The binder, an antibody Fv, covered a patch of strands and loops, together with part of a helix, on the molybdopterin synthase sulfur carrier subunit from an FCB group bacterium. This surface mixed hydrophobic side chains with arginines and acidic residues.

Target: MKLRVLFFAACREITGTRELEIEVADGSNVGDLRRDLGERFPALKRMGSALSAAVNADYCGDSVVLVEGDEVSFLPPVSGG

Starting antibody: VH: EVQLVESGGGLIQPGGSLRLSCAASGLTLRGKSMSWVRQAPGKGLEWVSVIFARDKTHYADSVKGRFTISRDNSKNTLYLQMNSLRAEDTAVYYCARLIGSKNSWGQGTLVTVSS VL: DIQMTQSPSSLSASVGDRVTITCQASQDVLDALNWYQQKPGKAPKLLIYDATTLKTGVPSRFSGSGSGTDFTFTISSLQPEDIATYYCQQGLTKSKTFGQGTRLEIK

Predicted complex (target, then binder):
């Protein structure tokens, strides 16, 4: 299935893009996608648990199952001040 | 080349309903986030609504409960159903994709809500 | 919702002047900040996205800087065709909120 992945701030710097279309196995969850992206972009893997995910603009955990056309965002920690 | 063409604007009385359409070409709307943005005469831009994949929607507080964003993927068309219209809803309505380098706007359609 | 506050609301400058417009977000929006130019009767035109990235075809006199909550838009040498209203817009959250606009005129 094809997904659109959005990268913000440090994630955009690491990947060189705001938006990436990626193909993953049907039935993949956010954790599977995170792992696949970490293999492609080792600096994302090094961010570990500090890297938040959102599906269709809702923050979510790694167990959320993805469907074709989902927008998945990866965000570094948002500064409180 | 991406083109977004709005239609369905016009003059309507307060309390009335109107449906705006935005026909897209050069862009497949399925699975993409799309927004409506409005601009009252002589005023600034106001984001109105967004639709995401799986038809997840979000609205500005000023229109929540009265407006409904939707799309028909078979017609590659975005819609805004506007109910219980008020004078302050008078504006040019744009459909737009508001994502980074993929940013696209239509030409707008005017909605006038007046007695 | 994230509120976006632009300063100034309007300004006049001479051709060749350096023009600066600021935008402040009520919450951290990372680098998800766009700048638009709008001329009367036209749809907004994207100039800068991701806070600092100049859209292809936009003159190099336009630039953007900042991250987090404080952003700056600059025209290094004002030209007559730059008369317009300028808007910032955050693209991080579901609500794609705009600043109130800055009207730029030539003296």

Residues are numbered sequentially along each chain, not by an antibody scheme, and binder residues are labelled heavy or light. Every structure, gain, loss and unchanged result described here was computed, not measured.

In the starting model, the light chain covered target Phe8, Ala9, Leu75 and Val78 and set aspartates against target Arg12 and Arg18. The heavy chain lay over target Arg4, Asn56 to Asp58, and the stretch from Val65 to Glu71.

## Design 1

Light Asp50→Glu, in CDR-L2, scored below the starting antibody, which remained the running best. The aspartate had rested against target Arg12 and Arg18, forming a salt bridge with the latter. The variant could not be placed reliably on the target. Since the charge was preserved, glutamate's extra length may have been the difficulty.

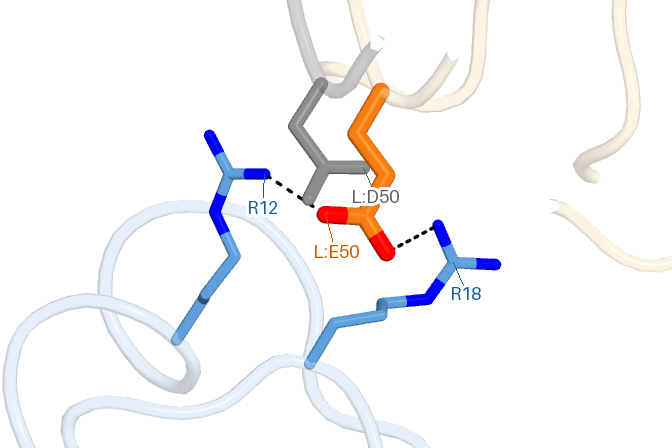
Light Asp50→Glu is shown with the old side chain in gray, the new one in orange, and target Arg12 and Arg18 in blue. These views use one predicted model apiece and draw its polar contacts as dashes; the discussion ignores those that don't recur across predictions.

## Design 2

Light Leu30→Phe, in CDR-L1, left predicted binding about the same and was not kept. Both side chains touched target Ala9 and Leu75, but the ring met target Pro76 instead of Val78. Elsewhere, light Asp28 lost its hydrogen bond to the target Ser79 backbone, while light Lys94 settled against target Asp58. The hydrophobic patch apparently accepted a ring, exchanging contacts without net benefit.

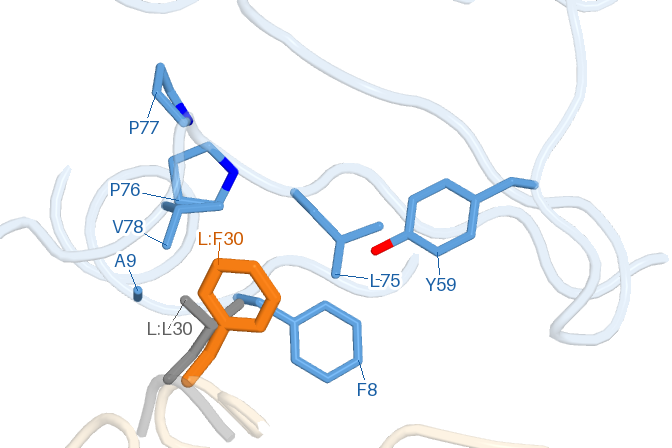
Light Leu30→Phe is shown with target Ala9, Leu75, Pro76 and Val78.

## Design 3

With heavy Ala53→Asp, in CDR-H2, the modelled interaction got weaker, so alanine stayed. It had only grazed target Asn56, Gly69 and Asp70. No dependable pose emerged for the variant, but a carboxylate so near target Asp70 could plausibly have been repelled.

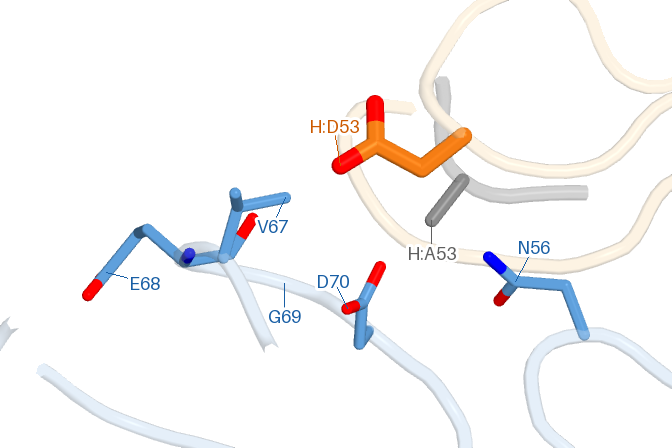
Heavy Ala53→Asp appears with target Asn56, Gly69 and Asp70.

## Design 4

Heavy Arg54→Leu and heavy Arg97→Leu together gave a predicted loss and were discarded. Heavy Arg54 had hydrogen-bonded to the target Val65 backbone, leaned on target Val67 and formed a salt bridge with target Asp70. Leucine could supply neither polar interaction. Removing heavy Arg97 might have eased repulsion from nearby target Arg4, but the variant's pose was uncertain and the effects could not be separated.

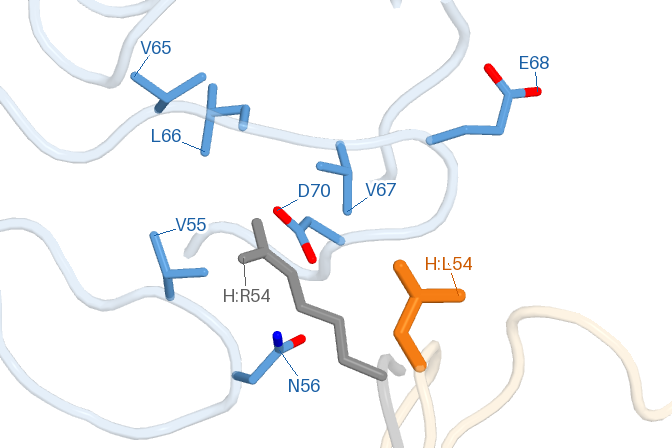
Heavy Arg54→Leu is overlaid on the earlier pose with target Val65, Val67 and Asp70.

## Design 5

Combining heavy Lys32→Asp with heavy Arg54→Lys made little difference to predicted binding, and neither was retained. Heavy Asp32 turned a like-charge encounter with target Arg4 into a salt bridge. Heavy Arg97 no longer sat near that arginine, and heavy Lys102 paired with target Glu19. Heavy Lys54, however, kept only the contact with target Val67, losing the polar links to target Val65 and Asp70. These effects may have cancelled.

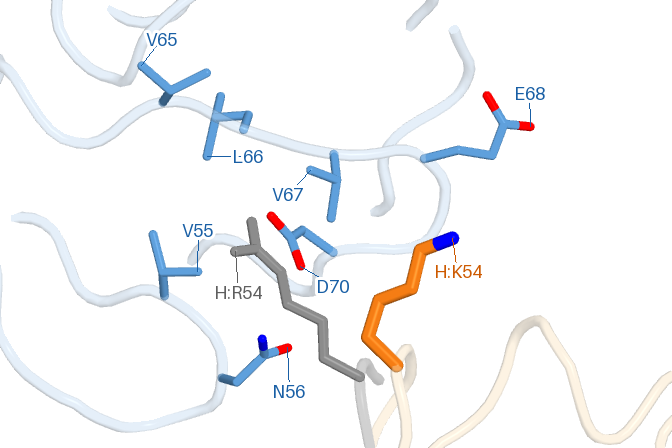
Heavy Arg54→Lys is shown with target Val65, Val67 and Asp70.

## Design 6

Heavy Arg54→Gly with light Leu92→Asp scored far below the running best and was dropped. Glycine removed the side chain that had reached target Val65, Val67 and Asp70, while aspartate put a charge where leucine had lain against target Phe8. Either could have been costly, and no trustworthy pose was available to help judge.

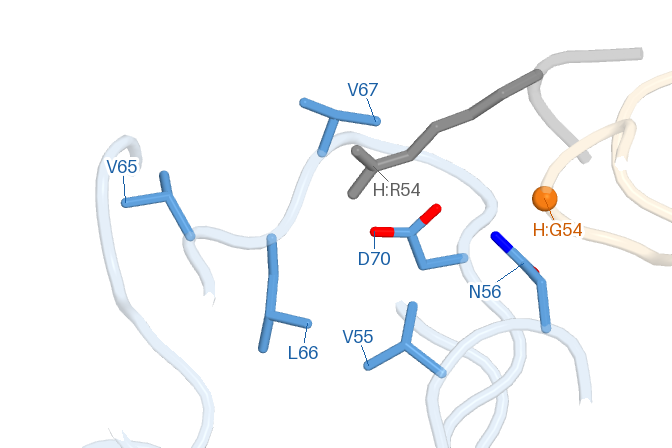
Heavy Arg54→Gly is superimposed on the earlier pose with target Val65, Val67 and Asp70.

## Design 7

Heavy Ser33→Tyr, in CDR-H1, was predicted to diminish binding and was not adopted. Serine had hydrogen-bonded to target Glu71. The variant's placement was unresolved, but the bulky ring may not have fitted where a short polar side chain had sufficed.

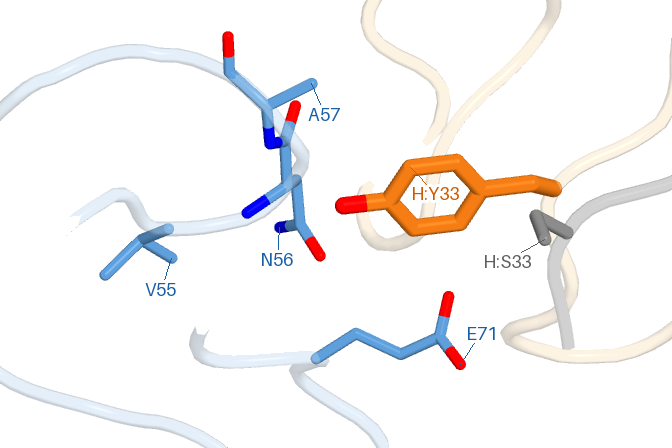
Heavy Ser33→Tyr appears with target Asn56, Ala57 and Glu71.

## Design 8

Light Asp31→Val produced a large predicted loss, leaving the running best unchanged. The aspartate had formed salt bridges with target Arg12 and Arg18, touched target Ala9 and hydrogen-bonded to its backbone. Although the variant had no reliable pose, valine's inability to sustain this polar network was the likely cause.

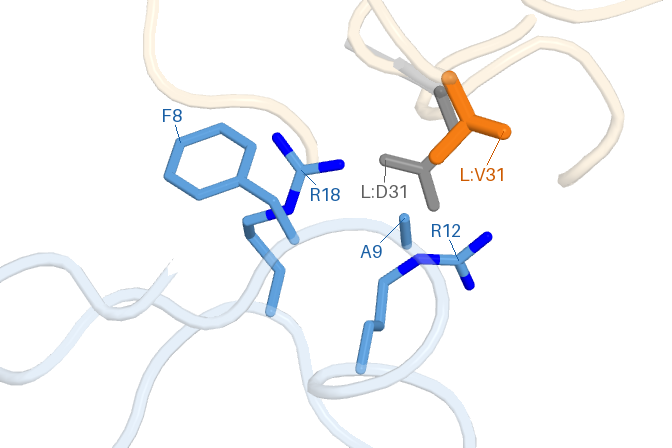
Light Asp31→Val is overlaid on the earlier pose with target Phe8, Ala9, Arg12 and Arg18.

## Design 9

The antibody carrying light Leu30→Ile was predicted to bind more weakly, so leucine remained. Leucine had nestled against target Ala9, Leu75 and Val78, whereas isoleucine's contacts could not be established. Because phenylalanine had been tolerated, branching next to the backbone seemed a likelier problem than size.

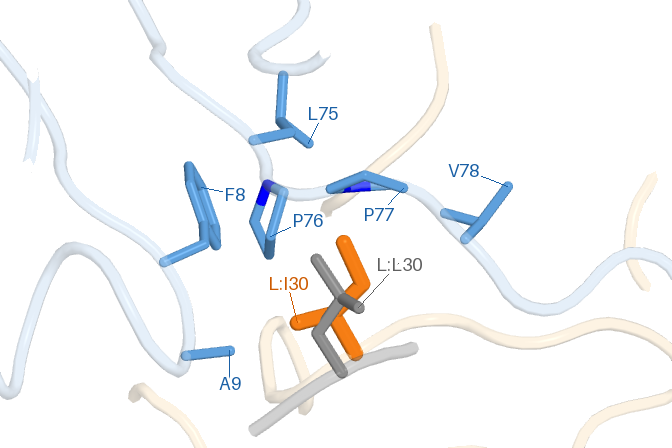
Light Leu30→Ile is shown with target Ala9, Leu75 and Val78.

## Design 10

Heavy Ile99→Val, in CDR-H3, scored about level with the running best and was set aside. Isoleucine had brushed target Glu19 and Glu71, and valine made similarly faint contact with target Arg4 and Glu71. Neither appeared to contribute much.

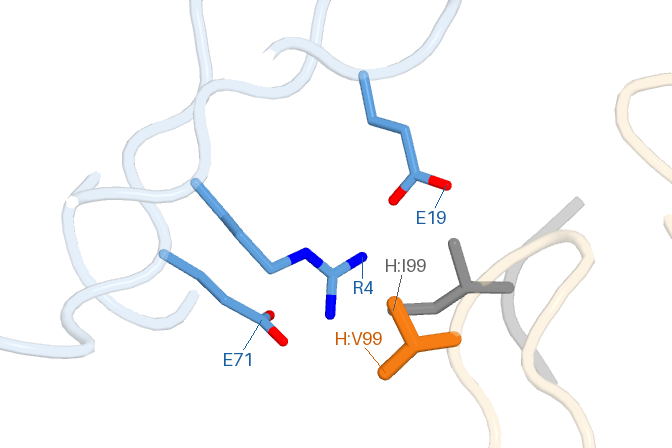
Heavy Ile99→Val appears with target Arg4, Glu19 and Glu71.

## Design 11

Light Gly91→Trp and light Thr93→Gly, in CDR-L3, made the modelled interaction stronger, and this design became the running best. Neither original residue had engaged the target consistently. Light Trp91 now lay against target Phe8 and Arg18, while light Gly93 skimmed target Ala57. Light Asp31 gained a backbone hydrogen bond to target Arg18, and heavy Ser33 lost its bond to target Glu71. An indole suits both aromatic and arginine neighbours, making tryptophan a plausible contributor, but neither change was tested alone.

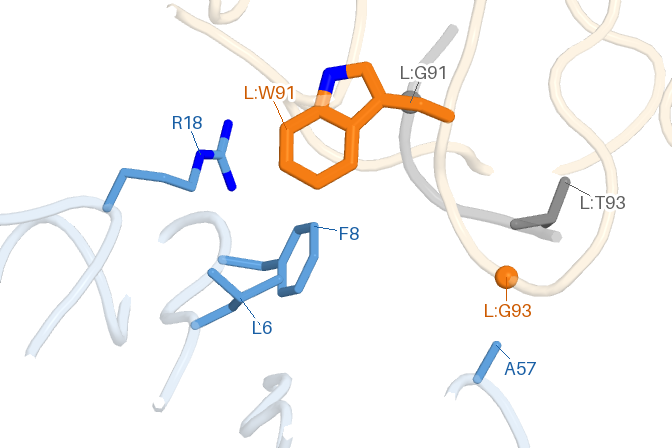
Light Gly91→Trp and Thr93→Gly are shown with target Leu6, Phe8, Arg18 and Ala57.

## Design 12

Heavy Ser33→Asn was predicted to boost binding and was carried forward. Serine had no persistent target contact in this background, and asparagine only just reached target Glu71. An amide is a reasonable neighbour for a carboxylate, but so faint a contact did not explain the gain.

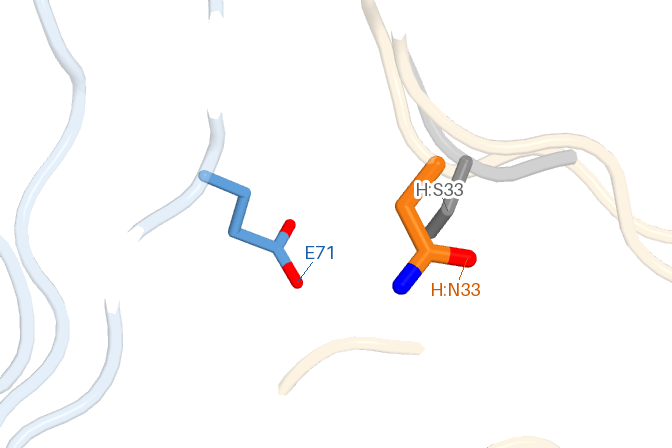
Heavy Ser33→Asn appears with target Glu71.

## Design 13

Heavy Phe52→Leu paired with heavy Ala53→Ser scored below the running best, and both were dropped. Phenylalanine had covered target Asn56 and Ala57, whereas leucine reached only the former. Serine replaced alanine's glancing contacts with a hydrogen bond to target Asn56, and light Asp50 gained packing against target Arg18. Losing the ring may have outweighed these additions, though a cost from serine could not be excluded.

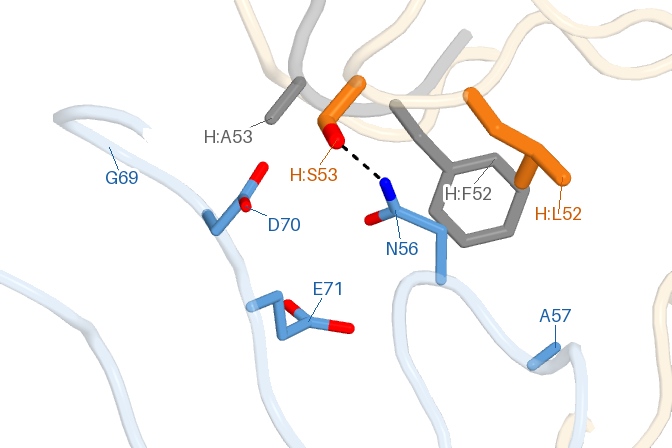
Heavy Phe52→Leu and Ala53→Ser are shown with target Asn56, Ala57, Gly69 and Asp70.

## Design 14

Heavy Arg97→Asn with light Leu92→Trp brought a predicted loss and was not kept. Asparagine removed the like charge near target Arg4 but made no lasting contact. Tryptophan preserved leucine's contact with target Phe8 and added target Tyr59 and Leu75. Meanwhile, light Asp28 lost its contact with target Val78 and its bond to the target Ser79 backbone, and light Leu30 parted from target Pro76. The larger ring may have disturbed CDR-L1, although its effect was not isolated.

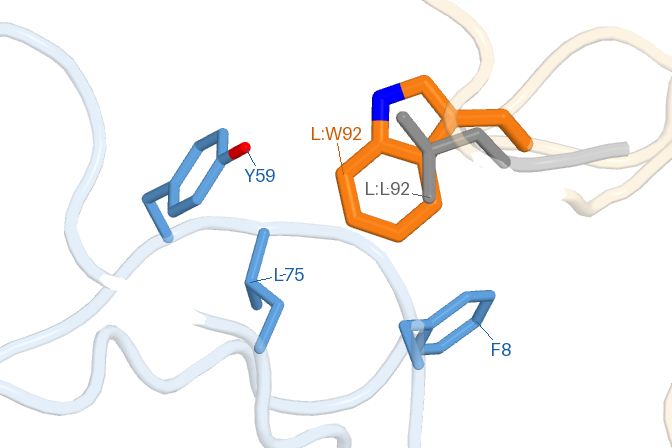
Light Leu92→Trp appears with target Phe8, Tyr59 and Leu75.

## Design 15

After heavy Phe52→Tyr, predicted binding was essentially unchanged, and phenylalanine stayed. Either ring rested on target Asn56 and Ala57, though light Asp50 lost its packing against target Arg12 in the variant. The hydroxyl offered no evident advantage.

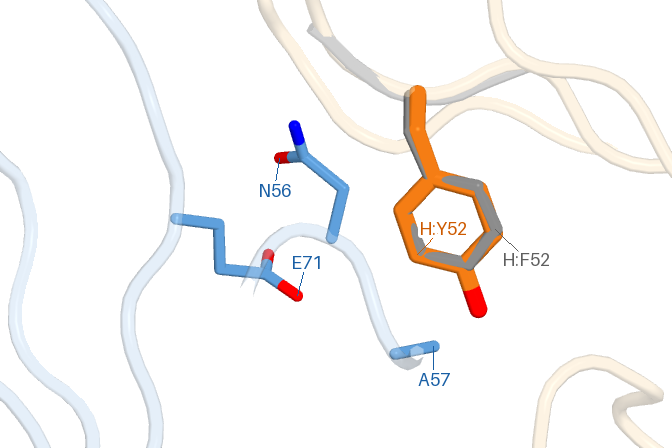
Heavy Phe52→Tyr is shown with target Asn56, Ala57 and Glu71.

## Design 16

With heavy Gly31→Tyr, in CDR-H1, the antibody was predicted to bind more tightly and became the running best. The backbone hydrogen bond to target Arg4 survived, and the new ring lay against target Glu68 and Gly69. The gain probably came from covering loop surface that glycine could not reach.

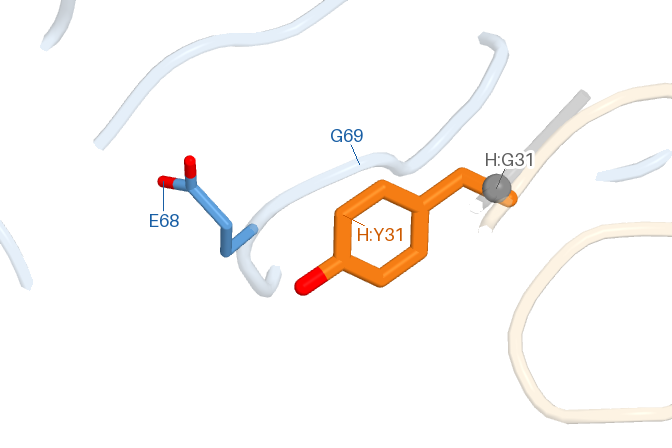
Heavy Gly31→Tyr appears with target Glu68 and Gly69.

## The resulting antibody

Design 16 was the best overall, combining heavy Gly31→Tyr and Ser33→Asn with light Gly91→Trp and Thr93→Gly. It was predicted to bind far more tightly than the starting antibody, and its interface was modelled with confidence.

Final antibody: VH: EVQLVESGGGLIQPGGSLRLSCAASGLTLRYKNMSWVRQAPGKGLEWVSVIFARDKTHYADSVKGRFTISRDNSKNTLYLQMNSLRAEDTAVYYCARLIGSKNSWGQGTLVTVSS VL: DIQMTQSPSSLSASVGDRVTITCQASQDVLDALNWYQQKPGKAPKLLIYDATTLKTGVPSRFSGSGSGTDFTFTISSLQPEDIATYYCQQWLGKSKTFGQGTRLEIK

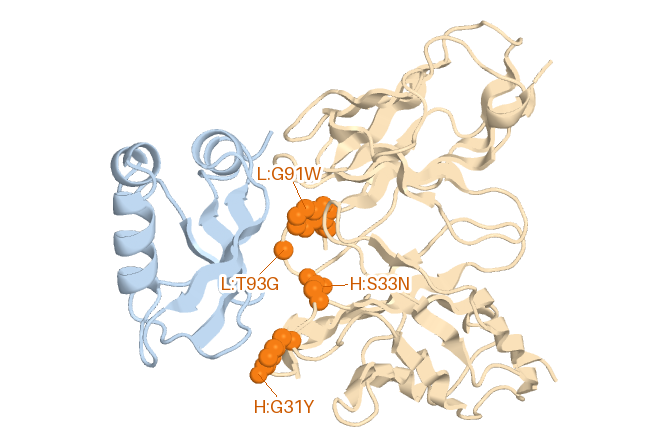
The whole final complex is shown with the target in pale blue, the binder in pale orange and the side chains that differ from the start as orange spheres.

On the light chain, the predictions favored aspartates at positions 31 and 50 facing target Arg12 and Arg18. Around target Phe8 they favored hydrophobic side chains: leucine or phenylalanine at light 30, leucine at light 92, and tryptophan at light 91, tested only with glycine at light 93.

On the heavy chain, they favored tyrosine at 31 over the target Glu68–Gly69 loop, asparagine at 33, an aromatic ring at 52 and a small alanine at 53. Heavy Arg54 paired with target Asp70, while heavy Lys56 and light Lys94, neither of them varied, paired with target Asp58.

The predictions argued most clearly against valine in place of light Asp31, and also against glutamate at light 50, isoleucine at light 30, tyrosine at heavy 33 and aspartate at heavy 53. Removing the charge at heavy 54 or 97, or putting aspartate or tryptophan at light 92, was disfavored only in paired changes, so those cautions were less certain. Overall, the models favored preserving the charge pairs and adding aromatic surface where glycines had left room.